# Shaping a nanobody against the chaperone SycN

Our target is the type III secretion chaperone SycN from Lampropedia aestuarii.

Here is its sequence: MSLEQALTELGQNIQLEISPAQAAQGLQLRLDSQARLGIAAHETHVRVHISHPVQAYETSPLLLRALKQDTMASGDALIQHGWFEQDAQDWFVQAIQIPLEQINATRLLQAIDLLMSRFELLRAS

And here is our starting nanobody, numbered sequentially along the chain: QVKLEESGGGLVQAGGSLRLSCAASERTPNVKLVAWFRQAPGAEREFVAVILLSSDRTYYADSVKGRFTISRDNAKVTVYLQMNNLKREDTAVYFCAVYATDDEDDLPIFQPYWGQGTQVTVSS

Backbone model:
Amino acid sequence: MSLEQALTELGQNIQLEISPAQAAQGLQLRLDSQARLGIAAHETHVRVHISHPVQAYETSPLLLRALKQDTMASGDALIQHGWFEQDAQDWFVQAIQIPLEQINATRLLQAIDLLMSRFELLRAS
Amino acid sequence: QVKLEESGGGLVQAGGSLRLSCAASERTPNVKLVAWFRQAPGAEREFVAVILLSSDRTYYADSVKGRFTISRDNAKVTVYLQMNNLKREDTAVYFCAVYATDDEDDLPIFQPYWGQGTQVTVSS
């Protein structure tokens, strides 16, 4: 299934009309929590990412826990982490890559749910 | 490929000081942060310190706070770890990790590049 077709089906699941032009460019949404969801195609994979606005006091513990996970030889090496600062706001990023041949609406939804749940676990620690 | 060169390790008496260096190749794309980790024999690799290159903000593990200082050379992509008042429990192999963007993404996802490590041994 193409990414464009998968995004169209995903939009139907969340009751959002995604035009073919939007689906060809990927998806960018702002969630109720002010987190930002992005889905973009790359050469060999689709990247699903969620950027969470975090308070400055949260940056240290989140970075320490994320960096620790990056050093472990765990089976969950699928989740990548990132961080950036924009307009005095810290953003914490989680991403997962899905091979192009595995893309469908169910896989995209599962990736979104995984990233949301993993951020809550990382934040609660 | 990214090449990291760590240096500055050695044997030092408790209470002494060492300064570790981490130099990345000039071809390392868009570096976002640099961290130091350490690994004692039989233990997991643990976080020591990190510097965020966009803002020069630094964070430290509780065990080294007040004794270690991470810094960088503004003229080069070289990061230092000044280790003061060293203790026997600081004995470990110290690793530099450079975190850079792994592609042309407008989103800074961490792609870590590791050094080979430098041994620090603190004797009493």

Every structure and binding outcome we discuss is computed; nothing has been measured.

## 1. D103Q+I109E

Let's begin in the binder's CDR3 loop. D103 has no stable partner, while I109 nestles against the target's strand residues Q80, V93 and A95. Relative to our baseline, the starting design, the pair greatly weakens the predicted association.

The mutant cannot be placed reliably on the target. Burying a charge beside valine and alanine is a plausible cause, though we cannot separate the mutations. We keep the baseline.

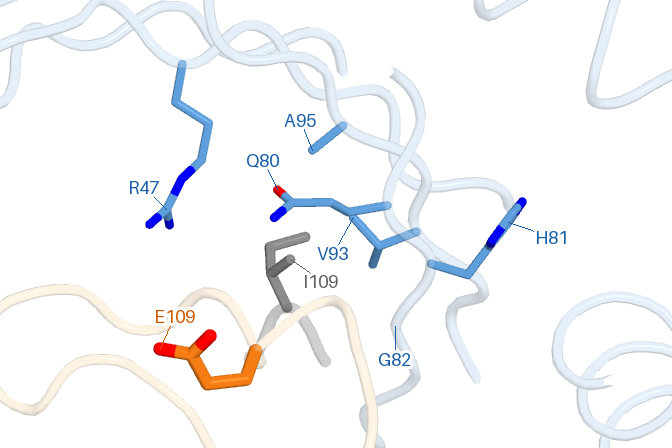
I109E near target Q80, V93 and A95, with the old side chain gray, the new one orange and target residues blue. Here and below, any dashes link polar atoms that lie close in one sampled model; only those that persist from model to model count as bonds in the text.

## 2. P108G

Next door, binder P108 rests against target F84. Glycine here keeps predicted affinity at about baseline.

G108 makes a backbone hydrogen bond with target W83, and binder I109 exchanges target A95 for R47. Perhaps the new bond offsets the lost proline contact. We stay with the starting design.

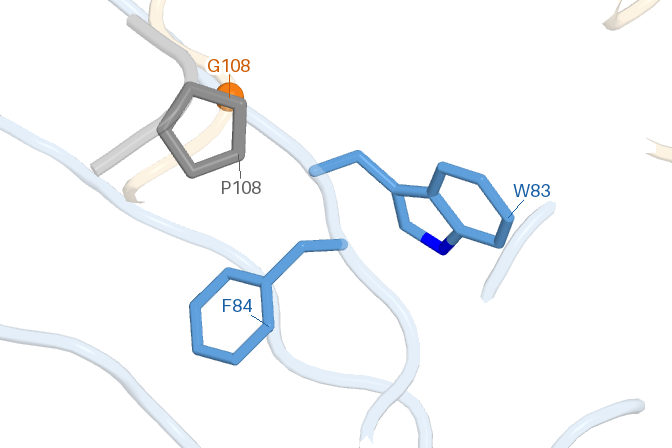
P108G beside target W83 and F84.

## 3. P108Y+F110T

Now we change that proline together with F110, which touches target L63, H81, G82 and W83 and pairs its backbone with that of H81. Bearing these mutations, the binder is predicted to bind less strongly.

It settles differently, with Y108 against target R47 and V93, and T110 disengaged. Threonine probably cannot fill the ring's space, although the bulky tyrosine may contribute. We drop both.

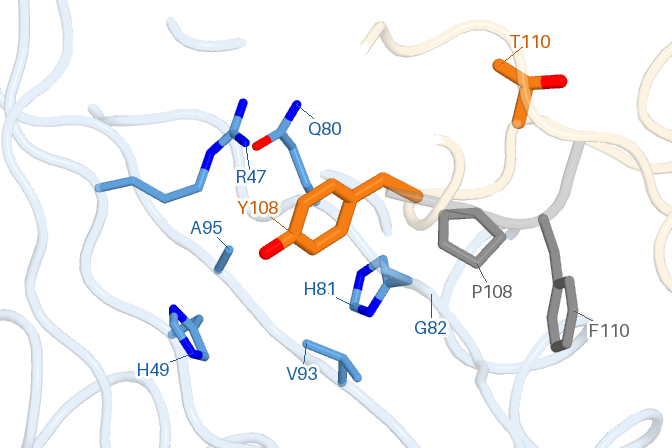
P108Y+F110T near target R47, H81 and V93, with the old binder overlaid on the new pose.

## 4. D102Y

What about D102, a CDR3 residue with no lasting hold on the target? With tyrosine here, modelled binding is about as strong as the baseline's.

Binder D105 gains a hydrogen bond to target H42, but the tyrosine finds no partner, which may explain the indifference. We leave it out.

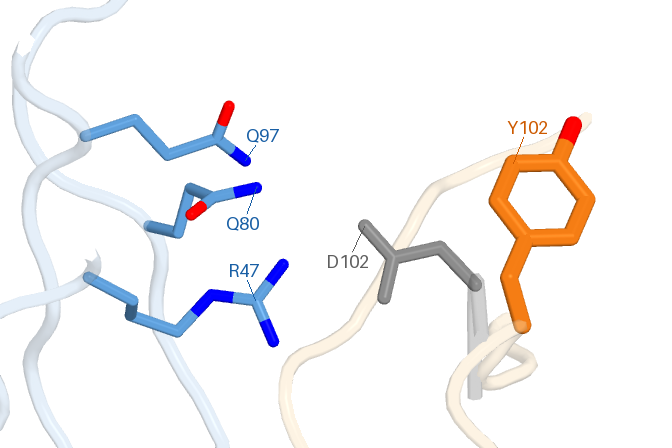
D102Y with target R47, Q80 and Q97.

## 5. L52S+R57K

Over in CDR2, L52 touches target L63 and W83, and R57 forms a salt bridge with target D90. This mutant is expected to bind less tightly than the baseline.

We get no trustworthy arrangement to inspect. Serine may give up useful hydrophobic contact, and lysine, though still positive, may reach the aspartate less well. Neither is kept.

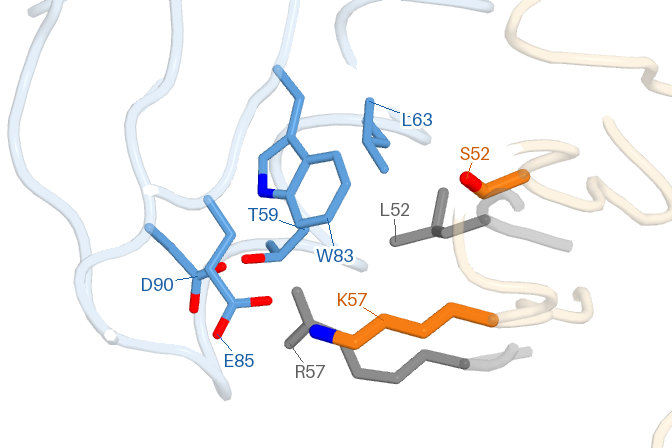
L52S+R57K near target L63, W83 and D90.

## 6. D102Y+I109E

Here we combine tyrosine at the unengaged D102 with glutamate at I109, the neighbor of target Q80, V93 and A95. Relative to the baseline, the pair weakens the computed association.

The binder shifts, E109 hydrogen-bonds to target H42 instead, and binder L107 leaves target H49. Since D102Y alone is neutral, we suspect the glutamate, whose charge suits that largely nonpolar patch poorly. The baseline stands.

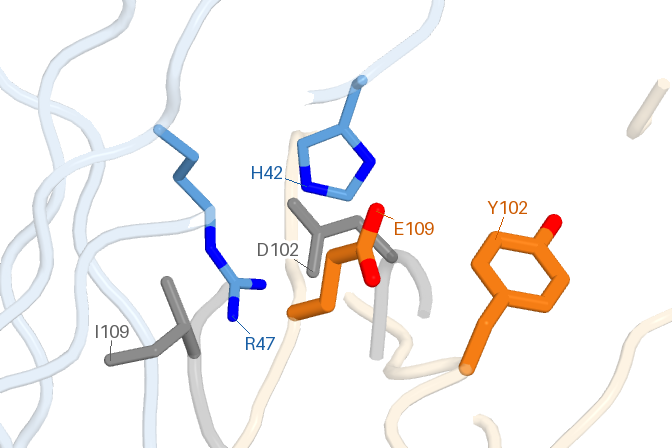
D102Y+I109E with target H42 and R47, the old binder overlaid on the new pose.

## 7. I109V

Suppose we shorten I109 by one carbon at that same patch. Predicted affinity stays around baseline.

V109 retains target Q80 but no longer reaches V93 or A95. Taken with the glutamate mutants, this suggests that nonpolar character matters more than exact size. We continue with isoleucine.

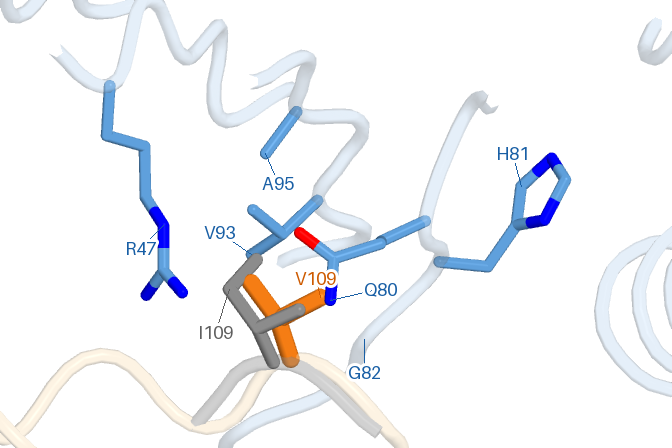
I109V near target Q80, V93 and A95.

## 8. L52F+D106P

We return to L52, against target L63 and W83, and also change D106, which has no regular contact from its place in CDR3. With these mutations, the binder is predicted to bind more strongly.

F52 touches only target L63, and P106 stays free, so the contacts offer no clear explanation. The ring might fit better, or proline might stiffen the loop helpfully. Both enter our new baseline.

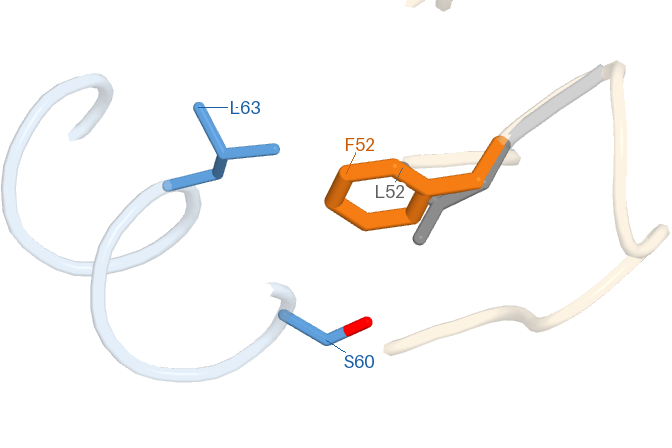
L52F beside target S60 and L63, with the old binder overlaid on the new pose.

## 9. Y99W+D105R

In CDR3, Y99 leans on the target's helix at L67, and D105 makes a salt bridge with target R47. When we assess this mutant, modelled binding is weaker than the baseline's.

W99 still reaches target L67, but R105 has no partner, the binder moves, and its L107 loses target R47. Repulsion between the arginines is a reasonable guess, as is crowding by tryptophan. We discard the pair.

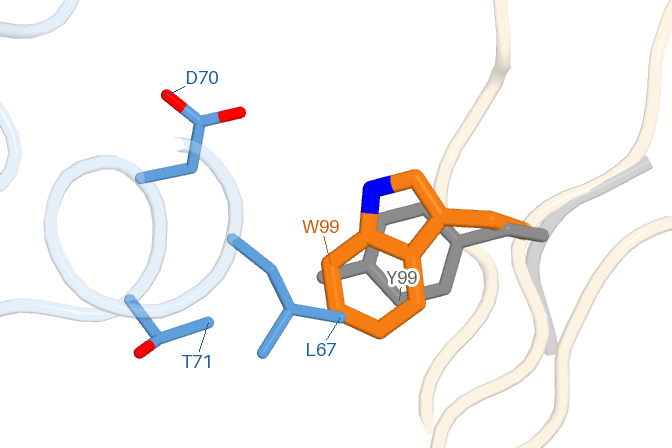
Y99W near target L67, D70 and T71.

## 10. Y99A+F110T

Now we replace two rings: Y99, on target L67, and F110, currently on target L63, H81 and G82. This mutant is expected to bind less tightly than the baseline.

A99 loses contact. T110 keeps the backbone pairing with target H81 and even adds a hydrogen bond to that backbone. Apparently this cannot repay the lost packing, though we cannot apportion the loss between the rings. Both rings stay.

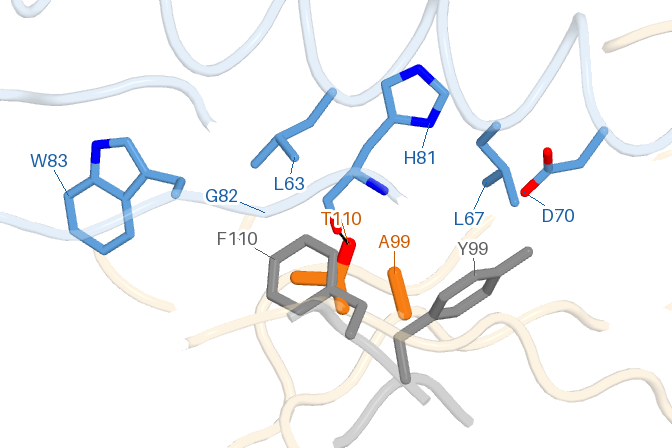
Y99A+F110T near target L63, L67 and H81.

## 11. Y59F+D105Y

Y59, in CDR2, lies against target S60 and L64, while D105 pairs with target R47. Relative to the baseline, mutating both weakens the predicted association.

F59 keeps the same neighbors. Y105 touches target R47 without a salt bridge, and binder L107 trades target R47 and V93 for F84. The missing charge looks the likelier cause, consistent with mutant 9, but neither mutant isolates it. We adopt neither mutation.

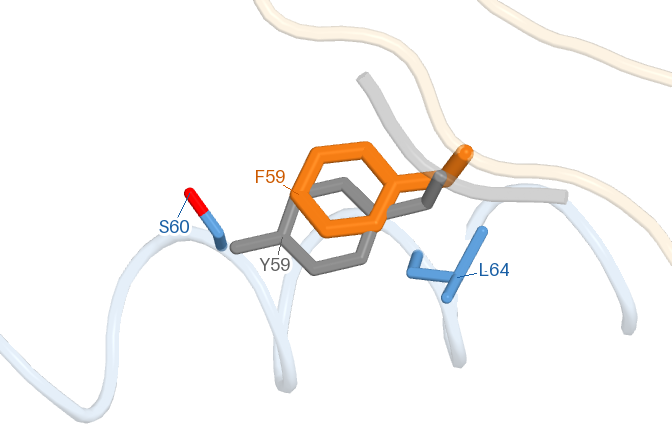
Y59F beside target S60 and L64.

## 12. S54R

S54 sits in CDR2 without a persistent target contact. Arginine here leaves computed affinity near baseline.

It finds no partner either, so the extra charge presumably stays in solvent. We retain serine.

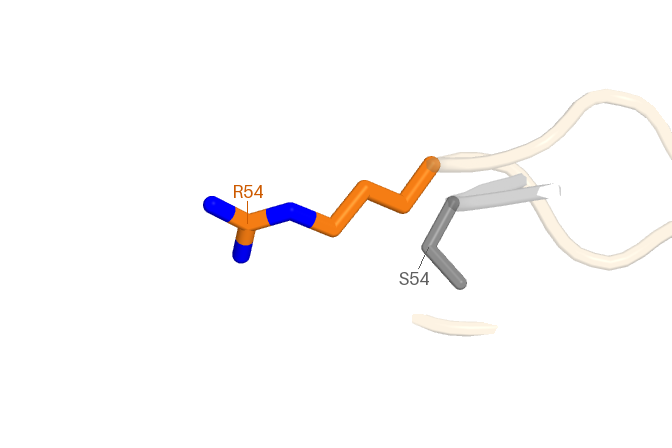
S54R, with no target residue close enough to draw.

## 13. F110D

Now we change F110 alone, where it meets target L63, H81 and G82. Bearing aspartate, the binder is predicted to bind far less strongly.

No dependable pose emerges. This time the responsible position is clear, and the likely reason is that we remove a hydrophobic anchor and ask a charge to shed its water. Phenylalanine stays.

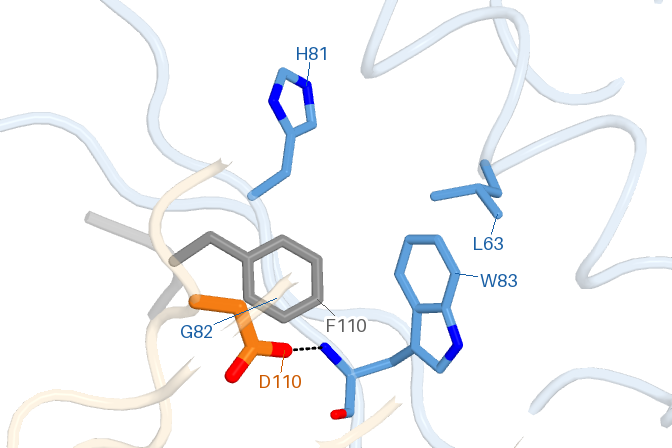
F110D near target L63, H81, G82 and W83.

## 14. K32R+L33I

Turning to CDR1, K32 has no settled partner, and L33 touches target L67. For this mutant, modelled binding is stronger than the baseline's.

R32 now lies against target W83, as does binder F110. I33 keeps target L67, while binder V50 loses it. Arginine's flat, charged end suits an aromatic face, which may explain the gain, although isoleucine could contribute. We carry both forward.

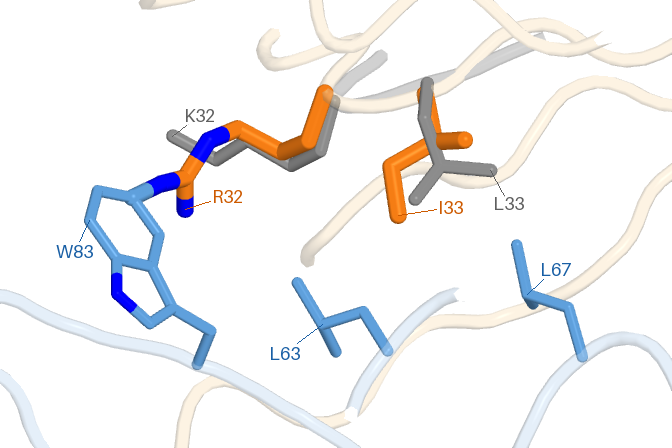
K32R+L33I near target L63, L67 and W83.

## 15. P108G

We revisit P108, still resting against target F84. With glycine, the mutant is predicted to bind more tightly than the current baseline.

As in mutant 2, G108 bonds to the backbone of target W83, and binder I109 loses target A95. Those contacts alone don't explain the different outcome. Perhaps glycine's flexibility pays off once binder P106 restrains the loop, or once binder R32 also engages that tryptophan. We keep it.

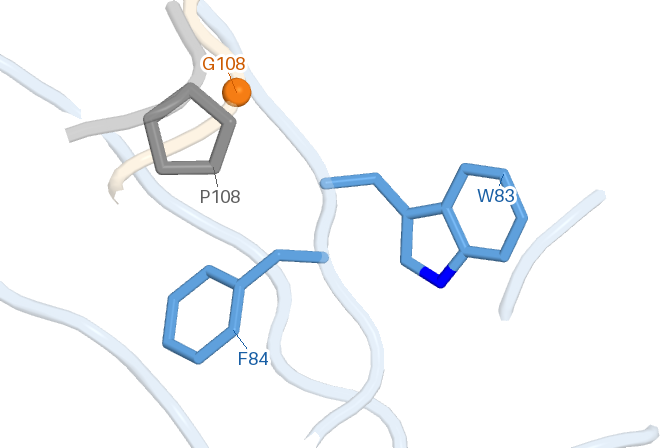
P108G beside target W83 and F84.

## What this target wants

Our best design carries K32R+L33I+L52F+D106P+P108G. Its interface is confidently modelled, and it is predicted to bind far better than the start.

Here is its sequence: QVKLEESGGGLVQAGGSLRLSCAASERTPNVRIVAWFRQAPGAEREFVAVIFLSSDRTYYADSVKGRFTISRDNAKVTVYLQMNNLKREDTAVYFCAVYATDDEDPLGIFQPYWGQGTQVTVSS

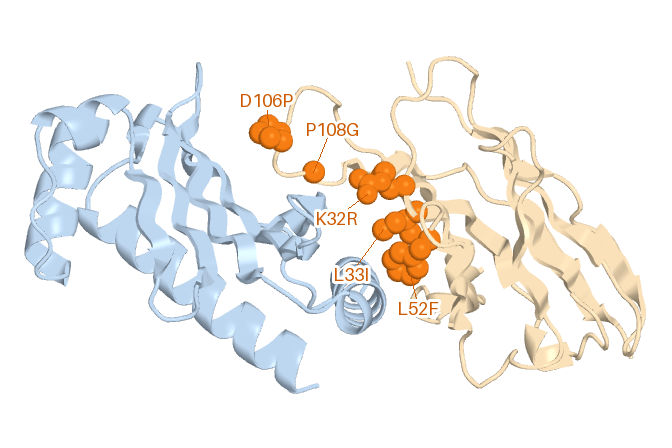
The final complex, with the target pale blue, the binder pale orange and side chains that differ from the start as orange spheres.

So what do the predictions favor? Along the target's strands, they favor a CDR3 with phenylalanine at 110, a nonpolar branched residue at 109, and probably a negative charge at 105 facing target R47. Backbone hydrogen bonds join binder F110 and G108 to target H81 and W83, though glycine helps only in the later background.

Along the target's helix, the models place hydrophobic and aromatic side chains: binder I33, F37, F47, F52, Y59, Y99 and W114 cover the surface around target L63, L64, L67 and T71. They also favor binder R32 against target W83, bearing in mind that R32 with I33, like F52 with P106, is supported only as a pair.

And they steer us away from acidic residues at binder positions 109 and 110 and, more tentatively, from shrinking 52, 99 or 110 or giving up the salt bridge at 105.